# Side-chain swaps in a minibinder against UPF0237 protein HMPREF1085_01304

The target was the UPF0237 protein HMPREF1085_01304, and the sequence used may represent one domain of it.

Target sequence: MNKAIITVVGKDRVGIIAGVCTYLAENQINILDITQTIVKGFFNMMMVVDVENITKSFGEVAQELEQVGEEIGVSVKIQREEIFLKMHRI

Starting minibinder, 89 residues: DNNSKSRSVKITLTIVNGVPVLTVKLKTNKPKLFQKIIGALLSKVEASRSVKKMREIVKKFQEFFDEVIENPDMSDEEVLELYEKYMSQ

Predicted starting complex, target first:
């Protein structure tokens, strides 16, 4: 188990959900947990994923996910869970 | 491959300070297929205009996943056929 946190924030929600989920499926990134907050004019989603089986570097995954978001004007970030927890003192 | 003991999908809709919050916990031996179907769930909930519709969507998807988990020998084609049956209701 090698956990990472994906955060997705943006205004255009329809294409980004499909794009992110397709990217994860194609890159052997397994979704463990999703939280989606449904707010007027926004979507805000956090995913806990398992990156144990990725075949490219974590940095490449992070850059490619950001690019998925940029094509639609949405922020997509991924951080390793241990870095995320240290940065947020959890 | 994971067996039926290690598979679960739990979908919950709660209201926090007037805001709908959808949570999904996922454990599957078919992550590619299940994640595509989860993408459809997320999109339908995001597109709905009322909490009543969100609850209906969640109920349908939860019932669908429960049946898939209880029938671990279903092929991907059979899972997708079942999906269409649930979504036509």
């Amino acid at each position: 188990m090698n956990k990472a946190i994906i955060t997705v924030v943006g205004k255009d929600r329809v294409g980004i959900i499909a794009g992110v989920c397709t990217y994860l499926a194609e890159n052997q990134i397994n979704i463990l947990d999703i939280t989606q907050t449904i707010v007027k004019g926004f979507f805000n989603m956090m995913m806990v994923v398992d990156v144990e089986n990725i075949t490219k570097s974590f940095g490449e995954v992070a850059q490619e996910l950001e690019q998925v978001g940029e094509e639609i004007g949405v922020s997509v970030k991924i951080q390793r869970e241990e870095i995320f927890l240290k940065m947020h003192r959890i | 491959d994971n067996n039926s003991k290690s598979r679960s999908v739990k979908i919950t809709l709660t209201i926090v300070n007037g805001v709908p919050v959808l949570t999904v916990k996922l454990k599957t031996n078919k992550p590619k297929l299940f994640q595509k179907i989860i993408g459809a769930l997320l999109s339908k909930v995001e597109a709905s205009r009322s909490v009543k519709k969100m609850r209906e969507i969640v109920k349908k998807f939860q019932e669908f996943f429960d049946e898939v988990i209880e029938n671990p020998d279903m092929s991907d084609e059979e899972v997708l056929e079942l999906y269409e049956k649930y979504m036509s209701q």

The site combined an exposed β-strand edge, running roughly from N30 to I38, with the neighbouring helix that carries I17, C21 and A25. The binder's second strand lay along that edge, with P20, L22, V24 and L26 making backbone hydrogen bonds to target I38, Q36, I34 and L32, respectively. Its first helix lay alongside and presented Q35, L42 and E46 to the target.

All structures and binding changes described here were predicted by computer, not measured in the lab. Each mutant was built on and compared with the reference, meaning the best design up to that point.

## 1. R49→L

R49→L left predicted affinity essentially unchanged. This binder loop position had no lasting contact with the target as either arginine or leucine, so the extra hydrophobic surface had no partner. Binder E46 lost its contact with target I17 at no evident cost. The starting design remained the reference.

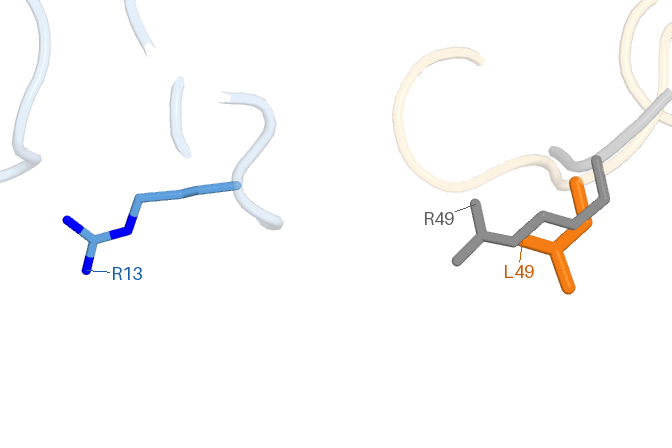
R49→L near target R13, with the old side chain in gray, the new one in orange and target residues in blue. The close-ups each come from a single predicted structure, whose polar contacts are dashed; the text goes by what most predictions agree on, which may be fewer bonds.

## 2. P20→F + L22→V + E46→W

With P20→F + L22→V + E46→W, predicted binding was weaker. Both strand swaps preserved the backbone pairing, and F20 rested on target I38 as proline had. On the first helix, tryptophan spread over target V14, I17, I38, G41, F42 and F43 but lacked glutamate's hydrogen bond to Q36. Binder V45 also came away from target I38, while binder K36 reached target A25. The broader hydrophobic contact may not have repaid the lost polar one, though no single swap could be blamed. None was kept.

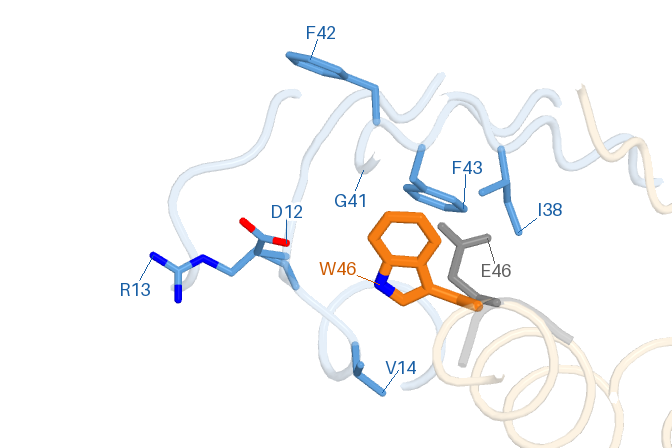
E46→W with target D12, R13, V14, I38 and G41 to F43.

## 3. V24→I

V24→I made no appreciable difference to predicted binding. Both residues, in the middle of the binder's pairing strand, hydrogen-bonded through the backbone to target I34 and leaned on its side chain. Valine and isoleucine are both β-branched and suit a strand, and the added methyl group found no new partner. Valine stayed.

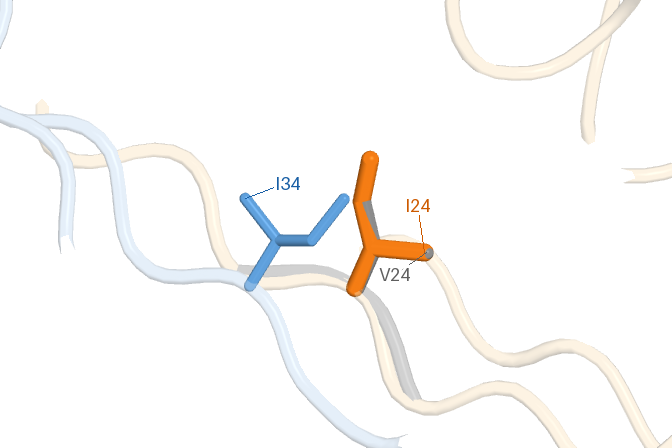
V24→I beside target I34.

## 4. G39→A

Predicted affinity rose with G39→A. In the binder's first helix, glycine had only grazed target I17 and C21, whereas alanine's methyl group sat against C21. It probably filled a small gap between the two helices, and alanine also favors helical structure more than glycine does. The gain came even though binder E46 lost contact with target I17. This mutant became the reference.

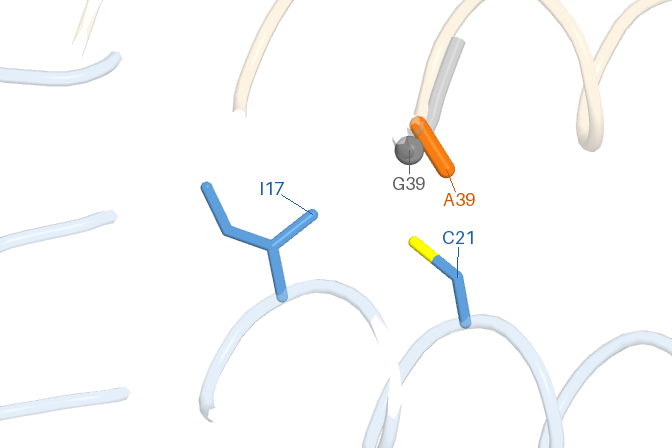
G39→A facing target I17 and C21.

## 5. P20→I + Q35→G + M54→W

The combination P20→I + Q35→G + M54→W made predicted affinity fall sharply. Binder Q35 had hydrogen-bonded to the backbone of target I29 and I31 and lain against N30 and I31; glycine left only a faint touch on I31. Meanwhile, target I38 lost its side-chain contacts with binder positions 20, 45 and 54, the last in the second helix, although the backbone bond from position 20 survived.

Binder E46 also let go of target Q36 and F43. New contacts from binder V19 to target V39 and from binder K32 to target Q28 evidently did not compensate. With both ends of the interface disturbed, the loss could not be traced to one swap, and all were dropped.

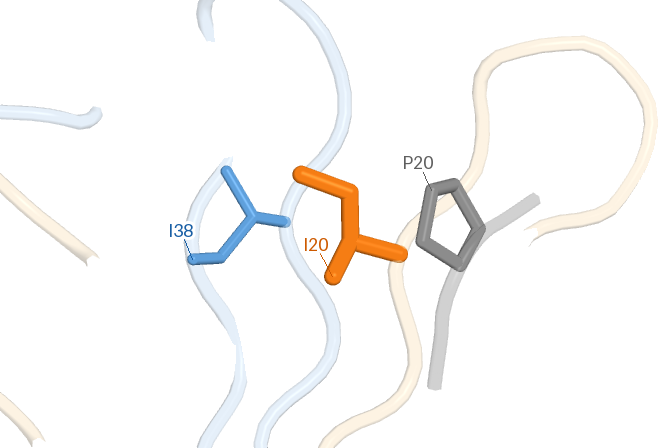
P20→I next to target I38.

## 6. E46→N

E46→N gave stronger predicted binding. The binder's glutamate had hydrogen-bonded to target Q36 and touched F43, but it also placed a negative charge near target D12. Asparagine kept the Q36 and F43 contacts and added a hydrogen bond to D12. The likely explanation was that a neutral amide, able to donate hydrogen bonds, turned a repulsive neighbour into a partner. The reference now carried G39→A + E46→N.

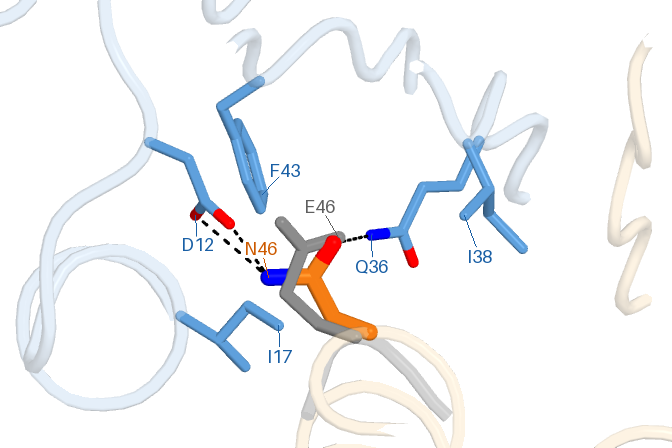
E46→N among target D12, I17, Q36, I38 and F43.

## 7. V19→E + Q35→V + L42→A

Predicted binding was much weaker for V19→E + Q35→V + L42→A. The mutant could not be placed reliably on the target, so its new contacts were unknown. In the reference, binder L42 had rested on target I17 and I34, Q35 had bonded to the target backbone, and V19 had brushed target T37 to V39. Shrinking a central hydrophobic residue, removing an amide and adding a charge could each have contributed. The mutant was discarded.

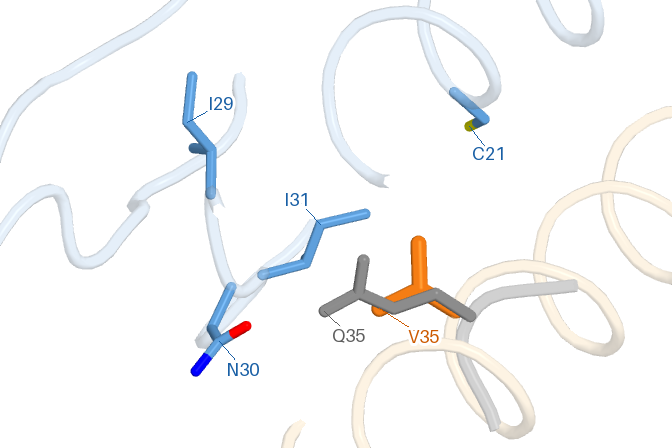
Q35→V with target C21, I29, N30 and I31, the mutant overlaid on the reference pose.

## 8. K36→Y

Predicted affinity fell with K36→Y. The lysine, on the binder's first helix, had made no persistent contact with the target. Tyrosine laid its ring on target A25 and hydrogen-bonded to E26. These contacts looked favorable and did not explain the decline. The reference kept its lysine.

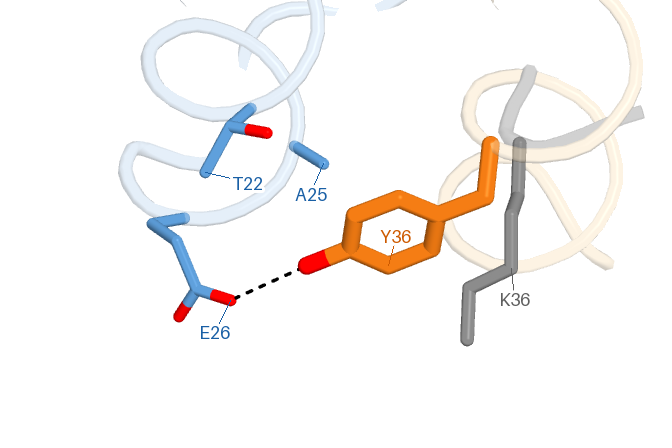
K36→Y opposite target T22, A25 and E26.

## 9. L26→V

After L26→V, predicted binding held level. At this end of the binder's pairing strand, the shorter valine no longer reached target I31 but maintained the backbone hydrogen bond to target L32. That suggested the leucine's side-chain contact was dispensable here. The reference was unchanged.

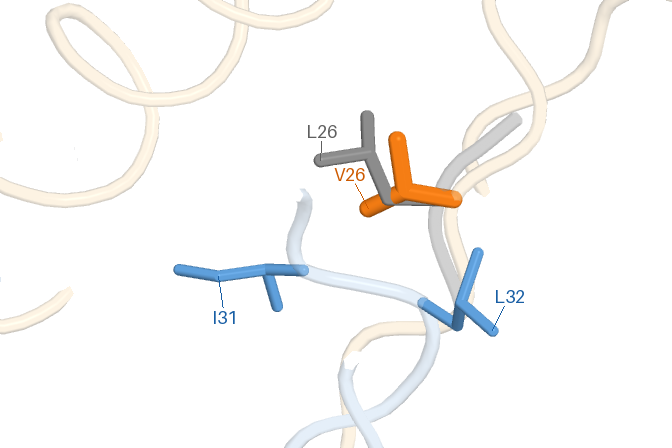
L26→V alongside target I31 and L32.

## 10. T23→V

T23→V had little effect on predicted affinity. The binder's threonine had lain against target T35 on the adjacent strand, and the similarly shaped valine only skimmed target I34 and T35. Neither the hydroxyl nor the closer contact appeared to matter much. Threonine was retained.

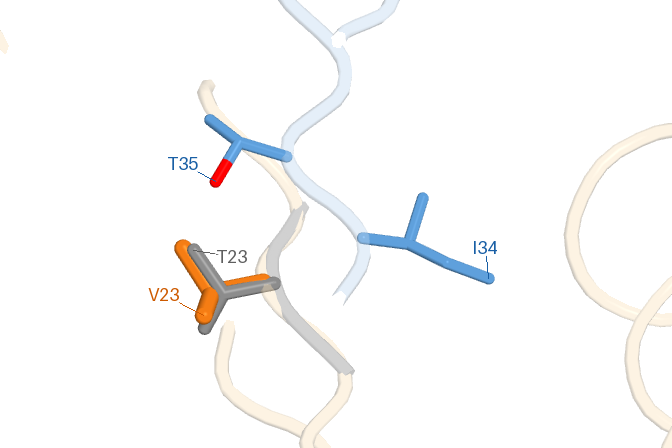
T23→V across from target I34 and T35.

## 11. V24→I + Q35→V + S43→A

The mutant V24→I + Q35→V + S43→A had weaker predicted binding. Binder I24 kept its contacts with target I34, and position 43 in the first helix only brushed target I17 before and after. The clearest change was at binder position 35, where valine met target C21 and I31 but could not reproduce glutamine's hydrogen bonds. Since V24→I had been neutral alone, suspicion fell on the helix swaps, especially Q35→V, though it was not isolated. The swaps were not adopted.

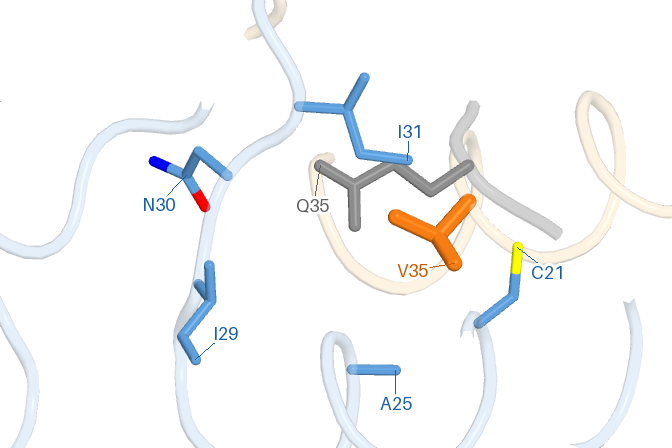
Q35→V with target C21, A25, I29, N30 and I31.

## 12. V19→I

Predicted affinity barely moved with V19→I. Either side chain, near the start of the binder's pairing strand, made only glancing contact with target T37, I38 and V39. A slightly larger hydrophobic group apparently gained nothing at this rim, and valine stayed.

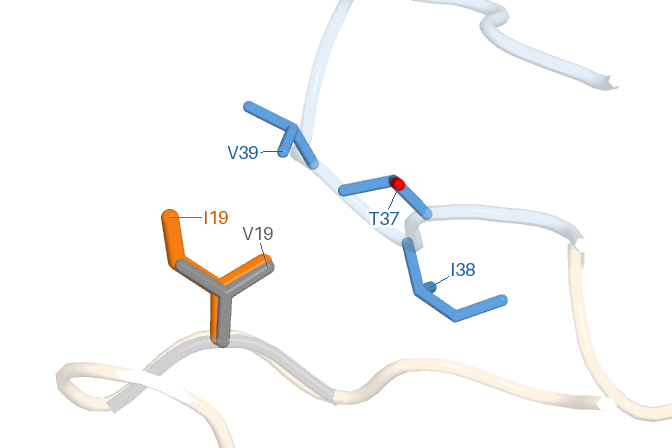
V19→I near target T37, I38 and V39.

## 13. T14→S

T14→S left predicted binding about where it had been. Position 14 lay on the binder's first strand, and neither residue engaged the target in any sustained way, so removing a methyl group changed nothing evident at the interface. The swap was not carried forward.

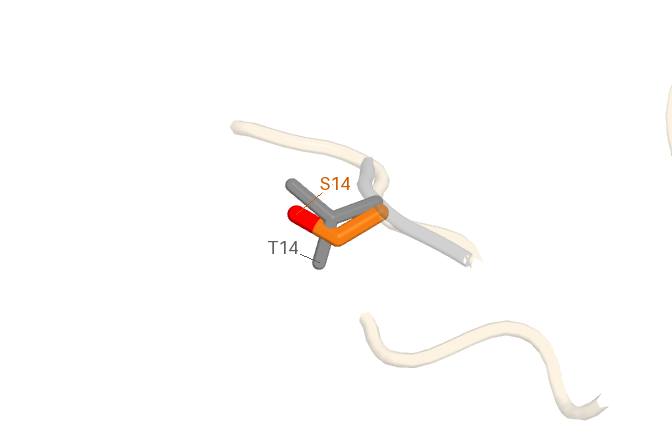
T14→S, with no target residue close enough to be drawn.

## 14. N46→L

With N46→L, predicted affinity fell. Leucine settled against target I17, I38 and F43 but gave up asparagine's hydrogen bonds to target D12 and Q36. As in the tryptophan-bearing mutant, more hydrophobic contact at this binder position accompanied a poorer prediction. The pocket seemed to reward satisfying its polar groups more than covering its hydrophobic ones. Asparagine remained.

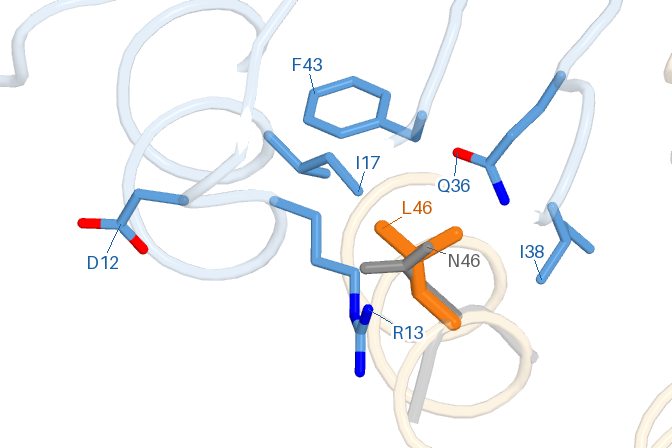
N46→L among target D12, R13, I17, Q36, I38 and F43.

## 15. P20→S + Q35→M + L42→A

P20→S + Q35→M + L42→A caused a large fall in predicted affinity. No trustworthy binding arrangement emerged, so the new contacts could not be read. The swaps removed binder side chains that had touched target I38, the I29 to I31 stretch, and I17 and I34, respectively. Both mutants containing L42→A had now lost a defined placement, hinting that the leucine mattered, but both also replaced Q35. The reference stood.

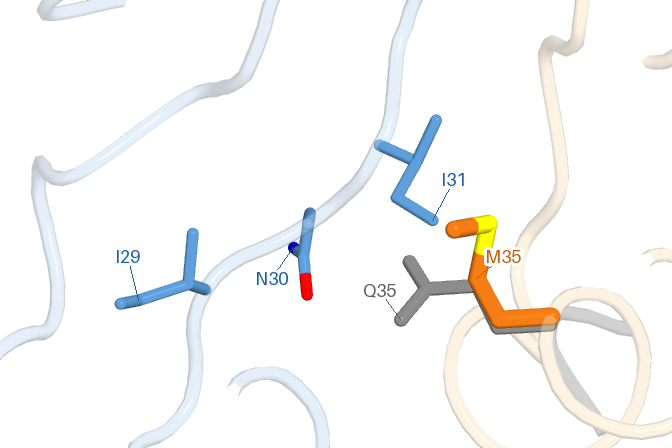
Q35→M with target I29, N30 and I31, the mutant overlaid on the reference pose.

## 16. K25→T

Predicted binding was much the same after K25→T. The lysine on the binder's pairing strand had formed a salt bridge with target D33, and threonine replaced it with a hydrogen bond to the same residue. A neutral polar partner seemed sufficient, perhaps because water weakens exposed salt bridges. Lysine was kept.

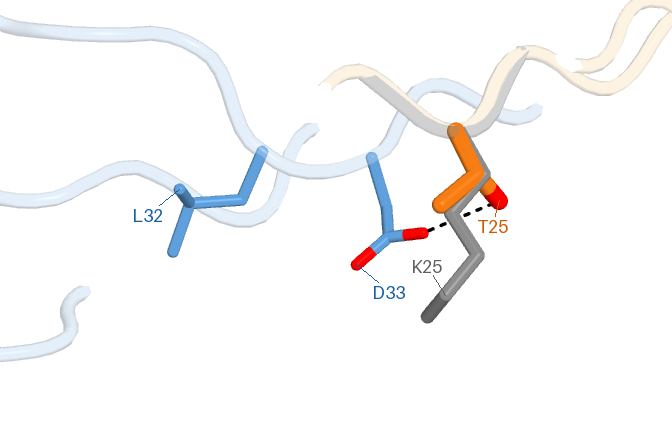
K25→T beside target L32 and D33.

## 17. Q35→L

Q35→L on its own made predicted binding far weaker. Leucine contacted target C21 and I31 but lost the N30 contact and the hydrogen bonds to the backbone of I29 and I31. It may have covered those backbone groups without offering them a polar partner, or its shape may have fitted poorly. This single swap established that binder position 35 was sensitive, and glutamine stayed in the reference.

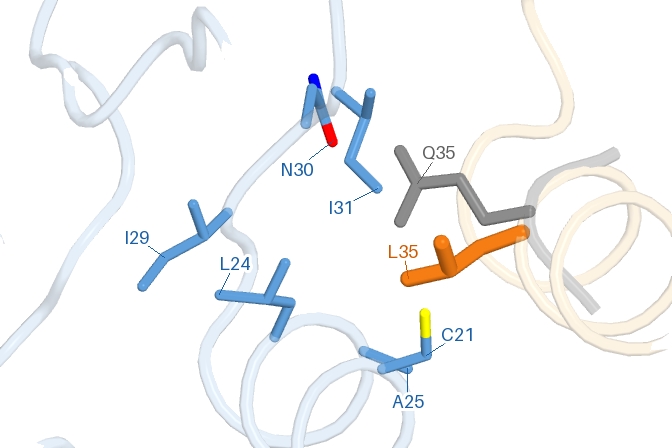
Q35→L with target C21, L24, A25, I29, N30 and I31.

## 18. A39→T

A39→T produced no clear change in predicted affinity. The binder's threonine touched target C21 just as alanine had. Together with the earlier gain over glycine, this suggested that a small side chain was enough and that a little more bulk was merely tolerated. Alanine was retained.

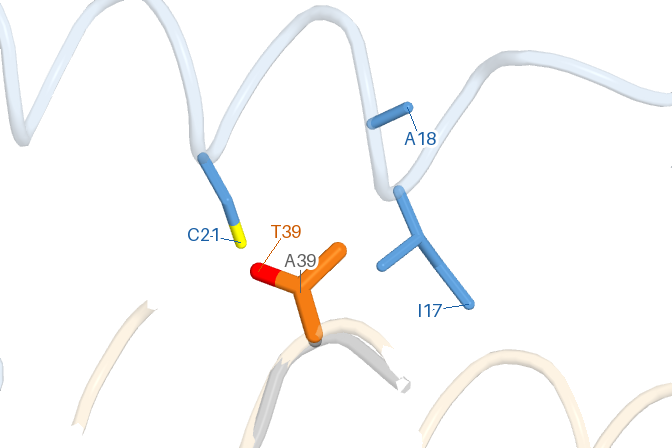
A39→T facing target I17, A18 and C21.

## 19. L26→V + Q35→T + K36→Y

Predicted affinity rose with L26→V + Q35→T + K36→Y. Binder V26 kept its backbone bond to target L32 while losing contact with I31. Binder T35 lacked glutamine's hydrogen bonds but nestled against target C21, A25 and I31. Binder Y36 again lay on target A25 and hydrogen-bonded to E26, and binder K32 gained a salt bridge to that same glutamate.

Alone, L26→V had been neutral and K36→Y unfavorable, while Q35→T was never tested separately, so the gain belonged to the combination. One possibility was that the smaller residues at 26 and 35 let the binder helix settle better against the target helix. The result also showed that glutamine's backbone bonds were not indispensable. This mutant became the reference.

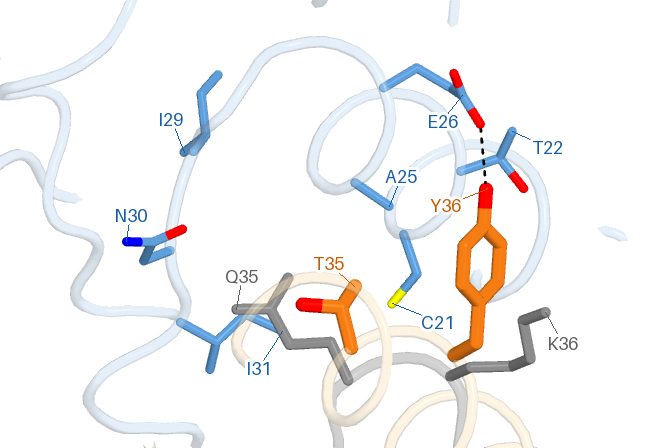
Q35→T + K36→Y with target C21, T22, A25, E26, I29, N30 and I31.

## The final design

The best design carried L26→V + Q35→T + K36→Y + G39→A + E46→N. Its predicted binding was far stronger than the starting design's, and its interface was modelled with confidence.

Final sequence: DNNSKSRSVKITLTIVNGVPVLTVKVKTNKPKLFTYIIAALLSKVNASRSVKKMREIVKKFQEFFDEVIENPDMSDEEVLELYEKYMSQ

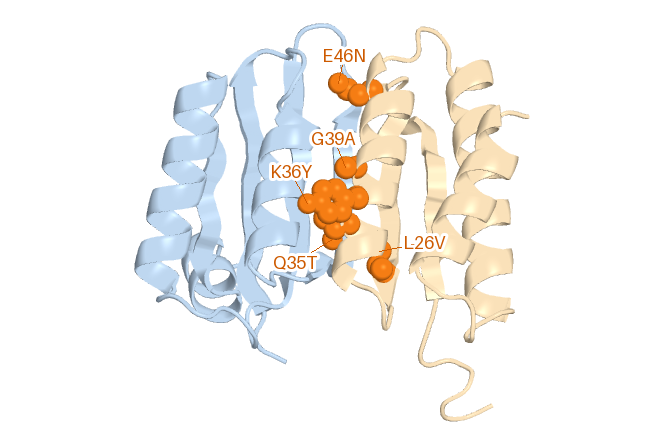
The whole final complex, with the target in pale blue, the binder in pale orange and side chains that differ from the start as orange spheres.

## What this target wants from a binder

The predictions favor a strand paired with the target's exposed edge through binder positions 20, 22, 24 and 26, with a helix packed alongside. Modest swaps at 19 and 23 to 26 were tolerated but gained nothing alone. The final design also kept L42 against target I17 and I34, and P20, V45 and M54 around target I38. These hydrophobic contacts look worth preserving, although none was tested in isolation.

On the binder's first helix, the predictions favor a small side chain at 39, alanine or threonine, against target C21. At 46 they favor asparagine, a neutral residue able to hydrogen-bond to target D12 and Q36. Position 35 did well either as glutamine reaching the target backbone or as threonine accompanied by V26 and Y36, with Y36 and K32 engaging target E26.

The choices to avoid, on these predictions, are glycine at 39, a negative charge or a bulky hydrophobic residue at 46, leucine at 35, and tyrosine at 36 without its accompanying swaps. Added contact alone did not reliably strengthen predicted binding, particularly where it replaced a hydrogen bond.